# Editing a minibinder against tetracycline repressor class H

The starting design is a 91-residue helical minibinder that rests against tetracycline repressor protein class H, mainly through its own first two helices.

Target sequence: MPEARTPLTRERVLAAALELADADGLSALSMRRLGQALGVEAMSLYNHVPNKAAILDGLVDLVFAEIELPTPGEPWKDALRRRTHAARAVLMRHPWAIGLMDSRRSPGLATLRHHDAVIGCLRLGGFTVAGAAHAFSLIDSYLYGFVLQHQALPFDGEDELAEVGGQIMEGLPEGAFPHFVELATEHALQPGYDFGDEFAIGLEVVLDGIERAATWQ

Starting binder: SQEELEQRRKVVKNFVAMINNPYTETEDLEDVAVAAAEFVKYLKKVLKDLEDAGDLSPDGKHFEREAKKFLKQYKKALKKAQKVLEKRAKQ

The two are predicted to dock like this:
Amino acid sequence: MPEARTPLTRERVLAAALELADADGLSALSMRRLGQALGVEAMSLYNHVPNKAAILDGLVDLVFAEIELPTPGEPWKDALRRRTHAARAVLMRHPWAIGLMDSRRSPGLATLRHHDAVIGCLRLGGFTVAGAAHAFSLIDSYLYGFVLQHQALPFDGEDELAEVGGQIMEGLPEGAFPHFVELATEHALQPGYDFGDEFAIGLEVVLDGIERAATWQ
Amino acid sequence: SQEELEQRRKVVKNFVAMINNPYTETEDLEDVAVAAAEFVKYLKKVLKDLEDAGDLSPDGKHFEREAKKFLKQYKKALKKAQKVLEKRAKQ
Repeated sequence: MPEARTPLTRERVLAAALELADADGLSALSMRRLGQALGVEAMSLYNHVPNKAAILDGLVDLVFAEIELPTPGEPWKDALRRRTHAARAVLMRHPWAIGLMDSRRSPGLATLRHHDAVIGCLRLGGFTVAGAAHAFSLIDSYLYGFVLQHQALPFDGEDELAEVGGQIMEGLPEGAFPHFVELATEHALQPGYDFGDEFAIGLEVVLDGIERAATWQ
Repeated sequence: SQEELEQRRKVVKNFVAMINNPYTETEDLEDVAVAAAEFVKYLKKVLKDLEDAGDLSPDGKHFEREAKKFLKQYKKALKKAQKVLEKRAKQ
């Protein structure tokens, strides 16, 4: 008997795929590696999922399912602040997810439920249909852009930031780029700087701007 | 069981469809080839064990016939996948 005693299900396949993607990235995700992780022959996986693309679709939907939905009756600004922070936390736990979310041809039910809840939150908050679309687009543009920028940083943590920053500063012509140097030395290279802290600052500006957009309401 | 046989036939259809689709990712084809090769190895062992057992009941003879059918189907799928992979490797 090549299968484990516990029945294999689509849900078990996706859970194992999620763990593998989180541990080793999407490049490590293959039907072979997944079978090894589950202790089953690769053929057994095909009884539950047709290919890797179907697994990726399921993983994206699991990621959306982790994001806290807005609470019914909560003011839209508070609701979307909390939802957007939750979405960032989820995307940071699953670094591979951001690159997949725009490439899915068929959104799953958790994805649709999430989008519907955000739109409903804005509509109940008094936004016009067009205004809700603008607000949602702006919030998610900021969210996705921030996550992508954070993931692309050439350093991880304060010590590596100081090392990379020091190397860049050593290579600069004397007196060149005074505004870049000032920003680096007085803010980014200061002890305790964490790029992640910029997220909340920028999100409040975005939400405040949306609130002031009278034509969207 | 009849449900298991139907599921196995659906998997063969899926493998053939992926092999024939020019947009199927090379990694998916490699995974199909590995899965097919593993199942071919399993079926060969099953058929060898049945041969070694000797006289088969009517149920055992039916099982042997079905195993031979699947062996043929998966060997064909494996060969075709390997040919497509070889062609892609030359590009």

Binder Val11, Phe15, Val32, Ala35, Phe39 and Tyr74 gather around target Met43 and Tyr46, while polar side chains reach the target backbone nearby. All structures and binding changes described here are computed, not measured. Each design is made from the parent, meaning the best design so far.

## 1. Asn14Ile

Binder Asn14 touches target Pro50 and hydrogen-bonds to its backbone. Can Asn14Ile be regarded as beneficial?

Prediction: No, it is inconsequential, and the parent stays. Isoleucine loses the hydrogen bond and only grazes target Tyr46. New contacts from binder Arg8 and Val11 to target Met43 may compensate.

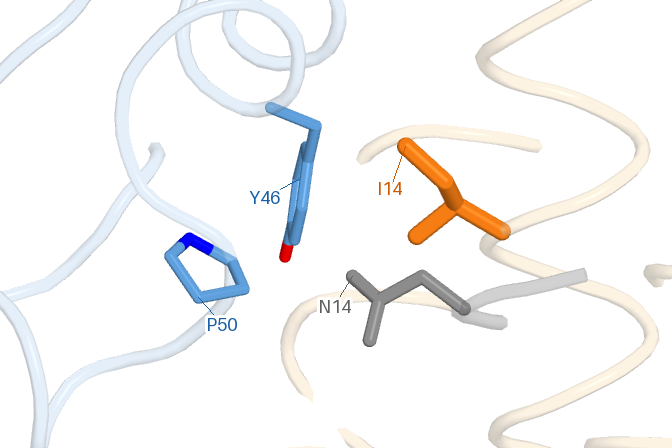
Asn14Ile near target Tyr46 and Pro50, with the old side chain gray, the new one orange and target residues blue. These views use one predicted model apiece and draw its polar contacts as dashes; some don't hold up in repeat predictions, and the text doesn't count them.

## 2. Glu38Gln

Binder Glu38, on helix 2, just brushes target Glu41 and Ala42. Where does Glu38Gln land relative to the parent?

Prediction: Above it, so this becomes the parent. Gln38 hydrogen-bonds to the backbone of target Ala42 and Met43 and rests against Glu41 and Met43. The neutral amide probably removes repulsion from target Glu41 while adding a hydrogen-bond donor.

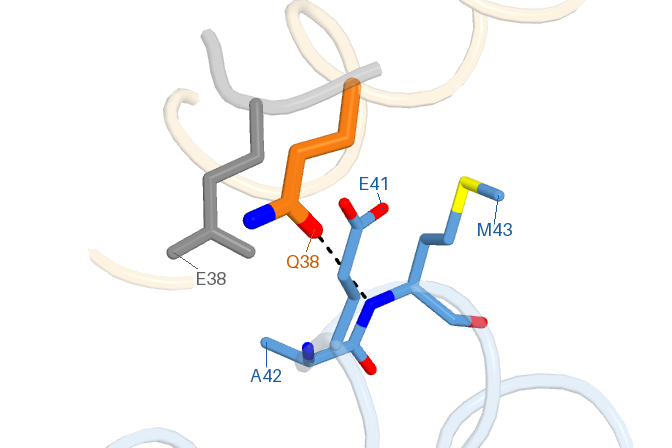
Glu38Gln with target Glu41, Ala42 and Met43.

## 3. Val34Trp

Binder Val34, on helix 2, has no lasting target contact. Does binding survive Val34Trp intact?

Prediction: No, it weakens, and the edit is dropped. Tryptophan reaches target Met31, Arg32 and Ala42, but binder Gln7 and Gln38 each lose a hydrogen bond to the target backbone. The bulky ring may shift the fit.

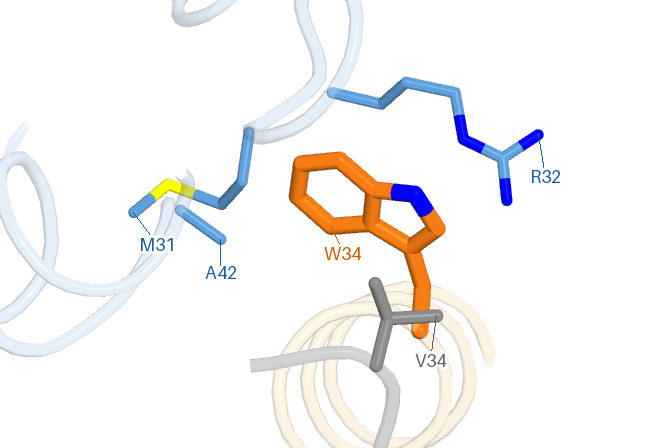
Val34Trp with target Met31, Arg32 and Ala42.

## 4. Gln7Arg + Val11Thr + Phe39Tyr

Binder Gln7 hydrogen-bonds to the backbone of target Asn47, while Val11 and Phe39 touch target Tyr46 and Met43 respectively. Is my colleague right that these edits weaken binding?

Prediction: Yes, greatly, and the parent stays. No reliable bound arrangement emerges. Added polarity beside a hydrophobic patch may hurt, but no single edit can be blamed.

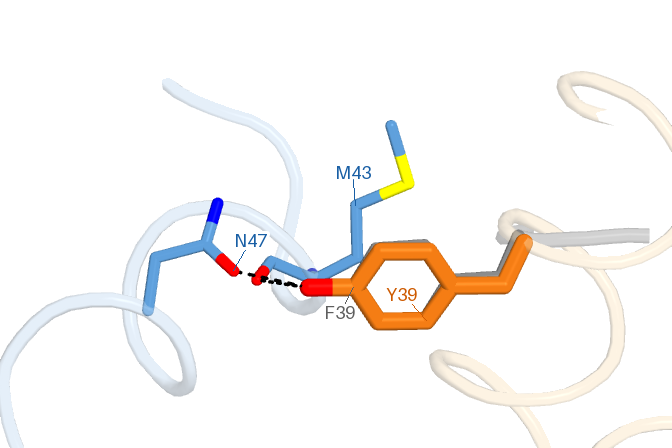
Phe39Tyr with target Met43 and Asn47.

## 5. Asp28Glu

In the parent, binder Asp28 on helix 2 only skims target Tyr46 and Lys52. Could you tell me whether Asp28Glu improves binding?

Prediction: Yes, it does, and the edit is carried forward. Glu28 hydrogen-bonds to the backbone of target Lys52, plausibly helped by its longer reach. Target Arg32 also gains a salt bridge with binder Glu30 and contact with binder Asp31.

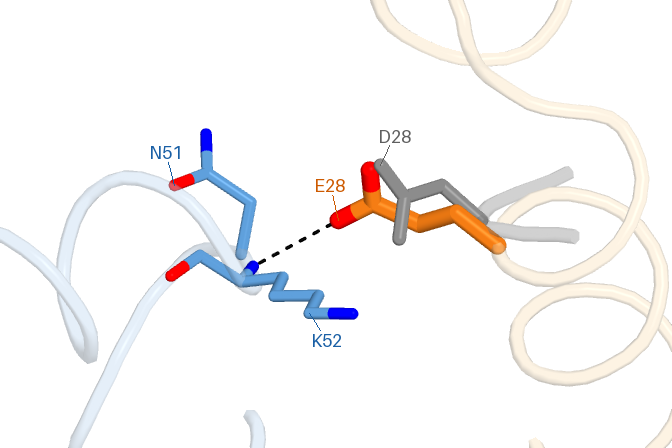
Asp28Glu with target Asn51 and Lys52.

## 6. Gln7Asn + Ala35Val + Phe39His

Binder Gln7 bonds to the backbone of target Asn47, Ala35 meets target Met43 and Tyr46, and Phe39 meets the same methionine. Can these edits be considered helpful?

Prediction: No, they are strongly detrimental and are discarded. The binder's placement becomes uncertain. Shorter reach at 7, crowding at 35 or polarity at 39 could each contribute.

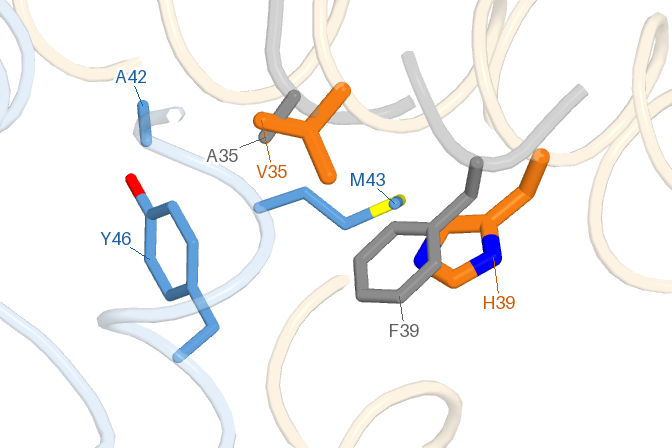
Ala35Val + Phe39His with target Ala42, Met43 and Tyr46.

## 7. Val34Trp

Binder Val34 now grazes target Arg32. Where does Val34Trp land against the parent carrying Glu28?

Prediction: Far below it, so valine stays. Tryptophan contacts target Arg32 and Ala42, but binder Asp31 loses its packing against that arginine, and Gln38 loses its bond to the target Met43 backbone. The ring seems to displace useful neighbours.

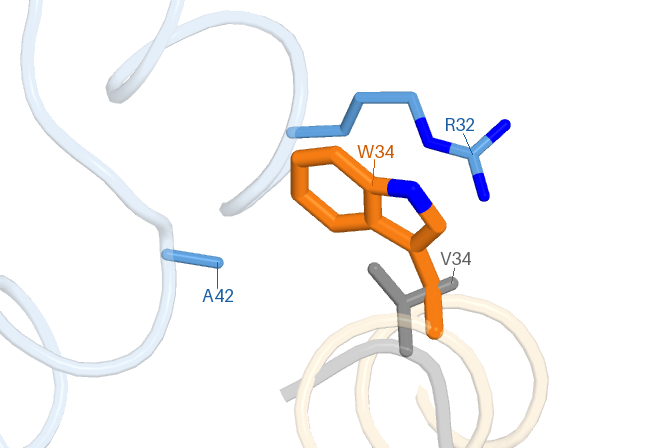
Val34Trp with target Arg32 and Ala42.

## 8. Asn14Ser + Val32Tyr + Tyr42His

Binder Asn14 bonds to the backbone of target Pro50, Val32 skims target Tyr46, and Tyr42 leans on target Met43. Does binding survive these edits?

Prediction: No, it weakens sharply, and none is kept. Without a dependable model of the complex, contacts cannot explain the loss or separate the edits.

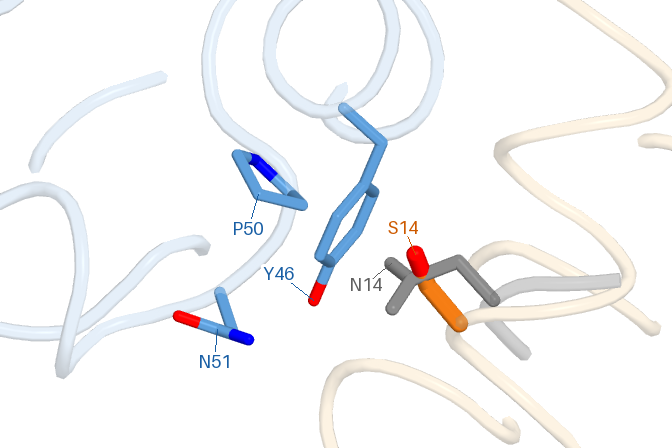
Asn14Ser with target Tyr46, Pro50 and Asn51.

## 9. Phe15Trp

Binder Phe15, on helix 1, lies against target Tyr46. My colleague expects Phe15Trp to bind more poorly. Do you agree?

Prediction: Yes, much more poorly, so phenylalanine stays. Trp15 touches target Met43 as well as Tyr46, but binder Ala35 leaves that methionine and binder Glu30 loses its salt bridge. The larger ring probably forces a less favorable seating.

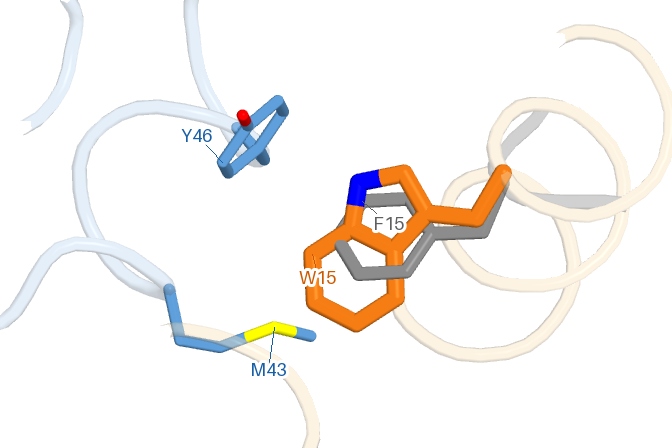
Phe15Trp with target Met43 and Tyr46.

## 10. Glu27Asp

Binder Glu27, on helix 2, lightly contacts target Ser30 and Arg32. Does Glu27Asp improve on the parent?

Prediction: No, binding is on a par, and the parent stays. Asp27 keeps the charge and merely brushes target Lys52, suggesting a peripheral position.

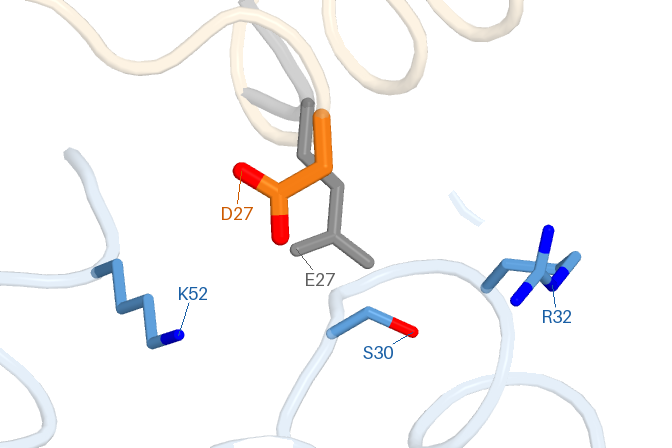
Glu27Asp with target Ser30, Arg32 and Lys52.

## 11. Gln7Met + Arg8Trp + Phe39Ser

Binder Gln7 bonds to the backbone of target Asn47, Arg8 has no consistent contact, and Phe39 touches target Met43. Can this combination be regarded as beneficial?

Prediction: Yes, and it becomes the parent. All three new side chains contact target Met43, and Met7 also meets target Asn47. Binder Lys10 takes over the backbone hydrogen bond, and Val11 gains contact with both target residues. A smaller residue at 39 may let a more hydrophobic helix 1 close around the methionine, though no edit is tested alone.

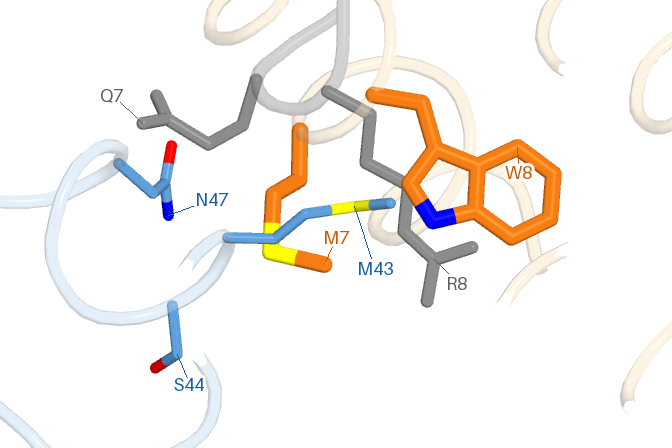
Gln7Met + Arg8Trp with target Met43, Ser44 and Asn47, the old binder overlaid on the new pose.

## 12. Val34Trp

Binder Val34 now sits against target Arg32. Where does Val34Trp land relative to this parent?

Prediction: On par, and it is not adopted. Tryptophan again meets target Arg32 and Ala42, while binder Asp31 loses packing against the arginine. This time no hydrogen bond is lost, which may explain the tolerance.

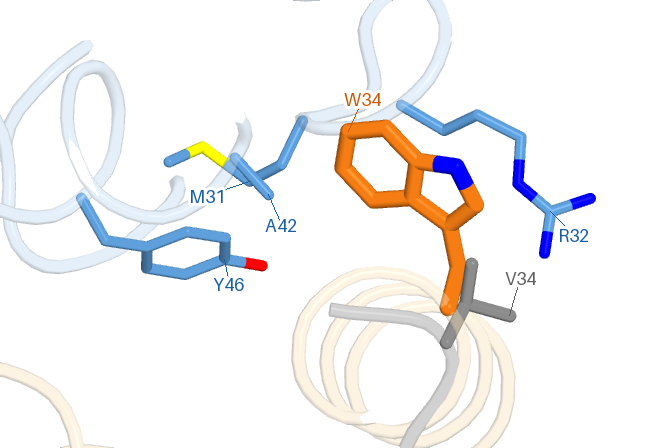
Val34Trp with target Met31, Arg32, Ala42 and Tyr46.

## 13. Glu6Asp + Glu27Asp + Lys87Glu

Binder Glu6 on helix 1 and Lys87 on helix 3 lack stable target contacts, and Glu27 grazes target Ser30 and Arg32. Does binding survive these edits?

Prediction: Yes, intact but no better, so the parent stays. None of the new residues engages the target steadily, which probably explains why even a charge reversal matters little.

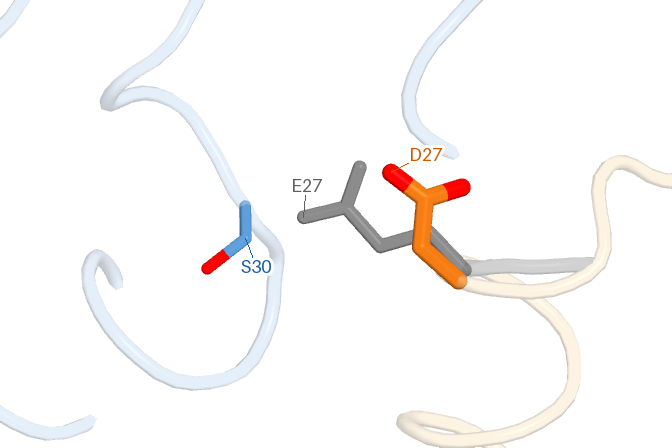
Glu27Asp with target Ser30.

## 14. Lys13Glu

Binder Lys13, on helix 1, has no regular partner on the target. Is it true, as my colleague thinks, that Lys13Glu binds more poorly?

Prediction: No, binding is comparable, and the parent is unchanged. Glu13 finds no partner either, so its charge appears unimportant.

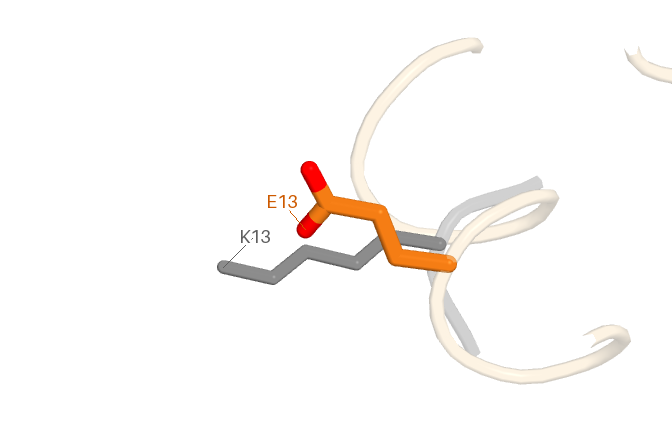
Lys13Glu, with no target residue near enough to draw.

## 15. Gln38Asp

Binder Gln38 now rests against target Ala42 without its earlier hydrogen bonds. Could you tell me whether Gln38Asp improves binding?

Prediction: No, it is about level, and glutamine stays. The shorter aspartate only skims target Ala42. Position 38 may matter less now that helix 1 shares more of the interface.

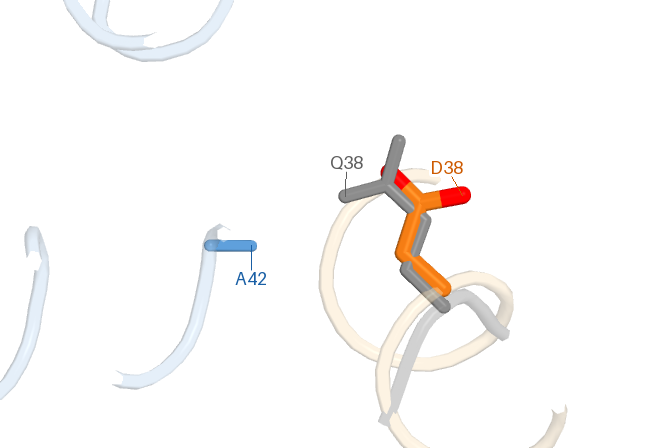
Gln38Asp with target Ala42.

## 16. Tyr74Phe

Binder Tyr74 reaches from helix 3 to target Met43. Can Tyr74Phe be counted as beneficial?

Prediction: No, it makes little difference and is not kept. Phenylalanine preserves the contact, suggesting that the hydroxyl is dispensable.

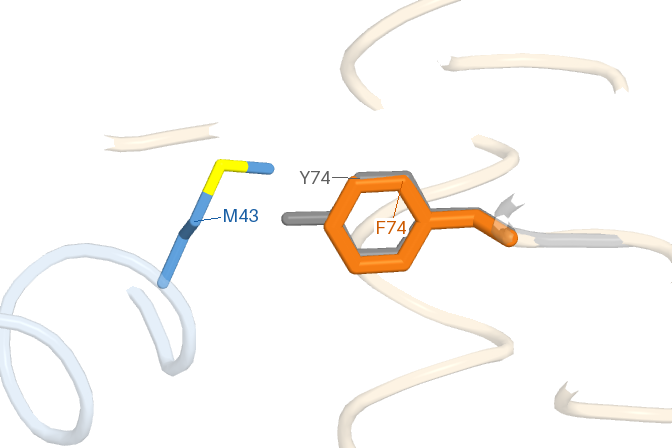
Tyr74Phe with target Met43.

## 17. Val11Gly

Binder Val11, on helix 1, touches target Met43, Tyr46 and Asn47. Where does Val11Gly land relative to the parent?

Prediction: Far below it, so valine stays. Glycine holds no lasting contact, binder Met7 and Trp8 leave target Met43, and Lys10 loses its hydrogen bond. Removing the side chain likely opens a gap and may loosen the helix.

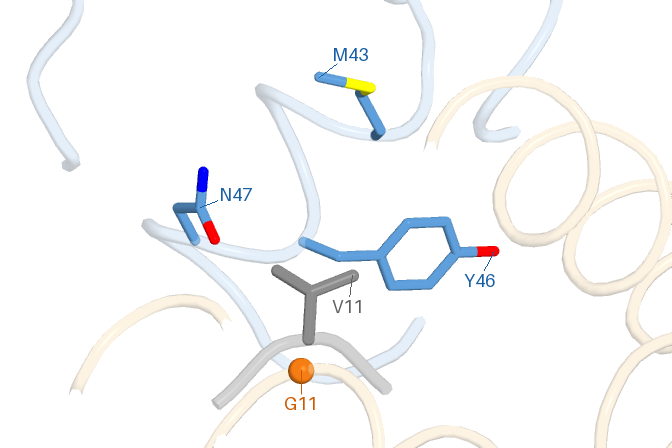
Val11Gly with target Met43, Tyr46 and Asn47.

## 18. Asn14Tyr

Binder Asn14 still touches target Pro50 and bonds to its backbone. Does binding survive Asn14Tyr intact?

Prediction: Yes, though without gain, so the parent stays. Tyr14 lies against target Pro50, and ring contact may offset the lost hydrogen bond.

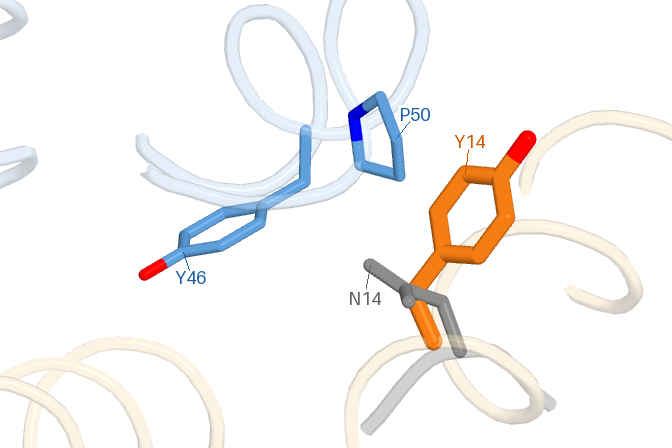
Asn14Tyr with target Tyr46 and Pro50.

## What does this target want from a binder?

The best overall is design 11, carrying Gln7Met + Arg8Trp + Asp28Glu + Glu38Gln + Phe39Ser. It has a confidently modelled interface and is predicted to bind far better than the start.

Final binder: SQEELEMWRKVVKNFVAMINNPYTETEELEDVAVAAAQSVKYLKKVLKDLEDAGDLSPDGKHFEREAKKFLKQYKKALKKAQKVLEKRAKQ

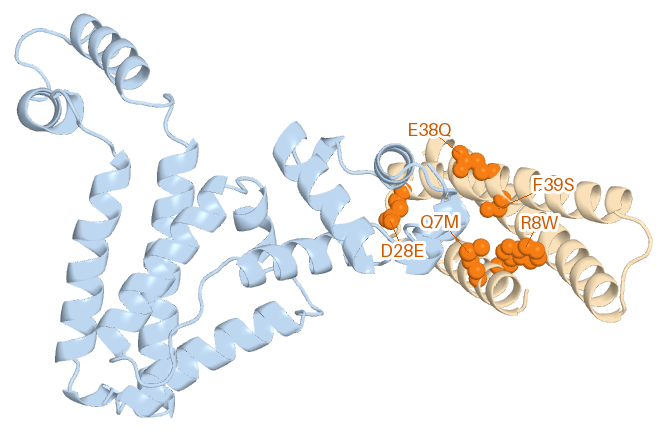
The final complex, with the target pale blue, the binder pale orange and side chains that differ from the start as orange spheres.

The predictions favor a largely hydrophobic enclosure for target Met43 and Tyr46. Binder Met7, Trp8, Tyr42, Leu43 and an aromatic ring at 74 surround the methionine, alongside a small Ser39. Binder Phe15, Met18 and Ala35 meet the tyrosine, and Val11 bridges both.

Around this core, they favor polar groups that reach the target backbone: binder Glu28 to target Lys52, Lys10 to target Asn47, and Asp31 to target Met31, with Asp31 also forming a salt bridge to target Arg32. Glutamine at binder position 38 helps early, though aspartate later does about as well. Binder positions 6, 13, 14, 27 and 87 tolerate the edits tried.

The predictions argue against glycine at binder position 11, tryptophan at 15, and tryptophan at 34, which is neutral at best. A larger side chain can touch more of the target and still lower predicted binding, apparently by disturbing its neighbours.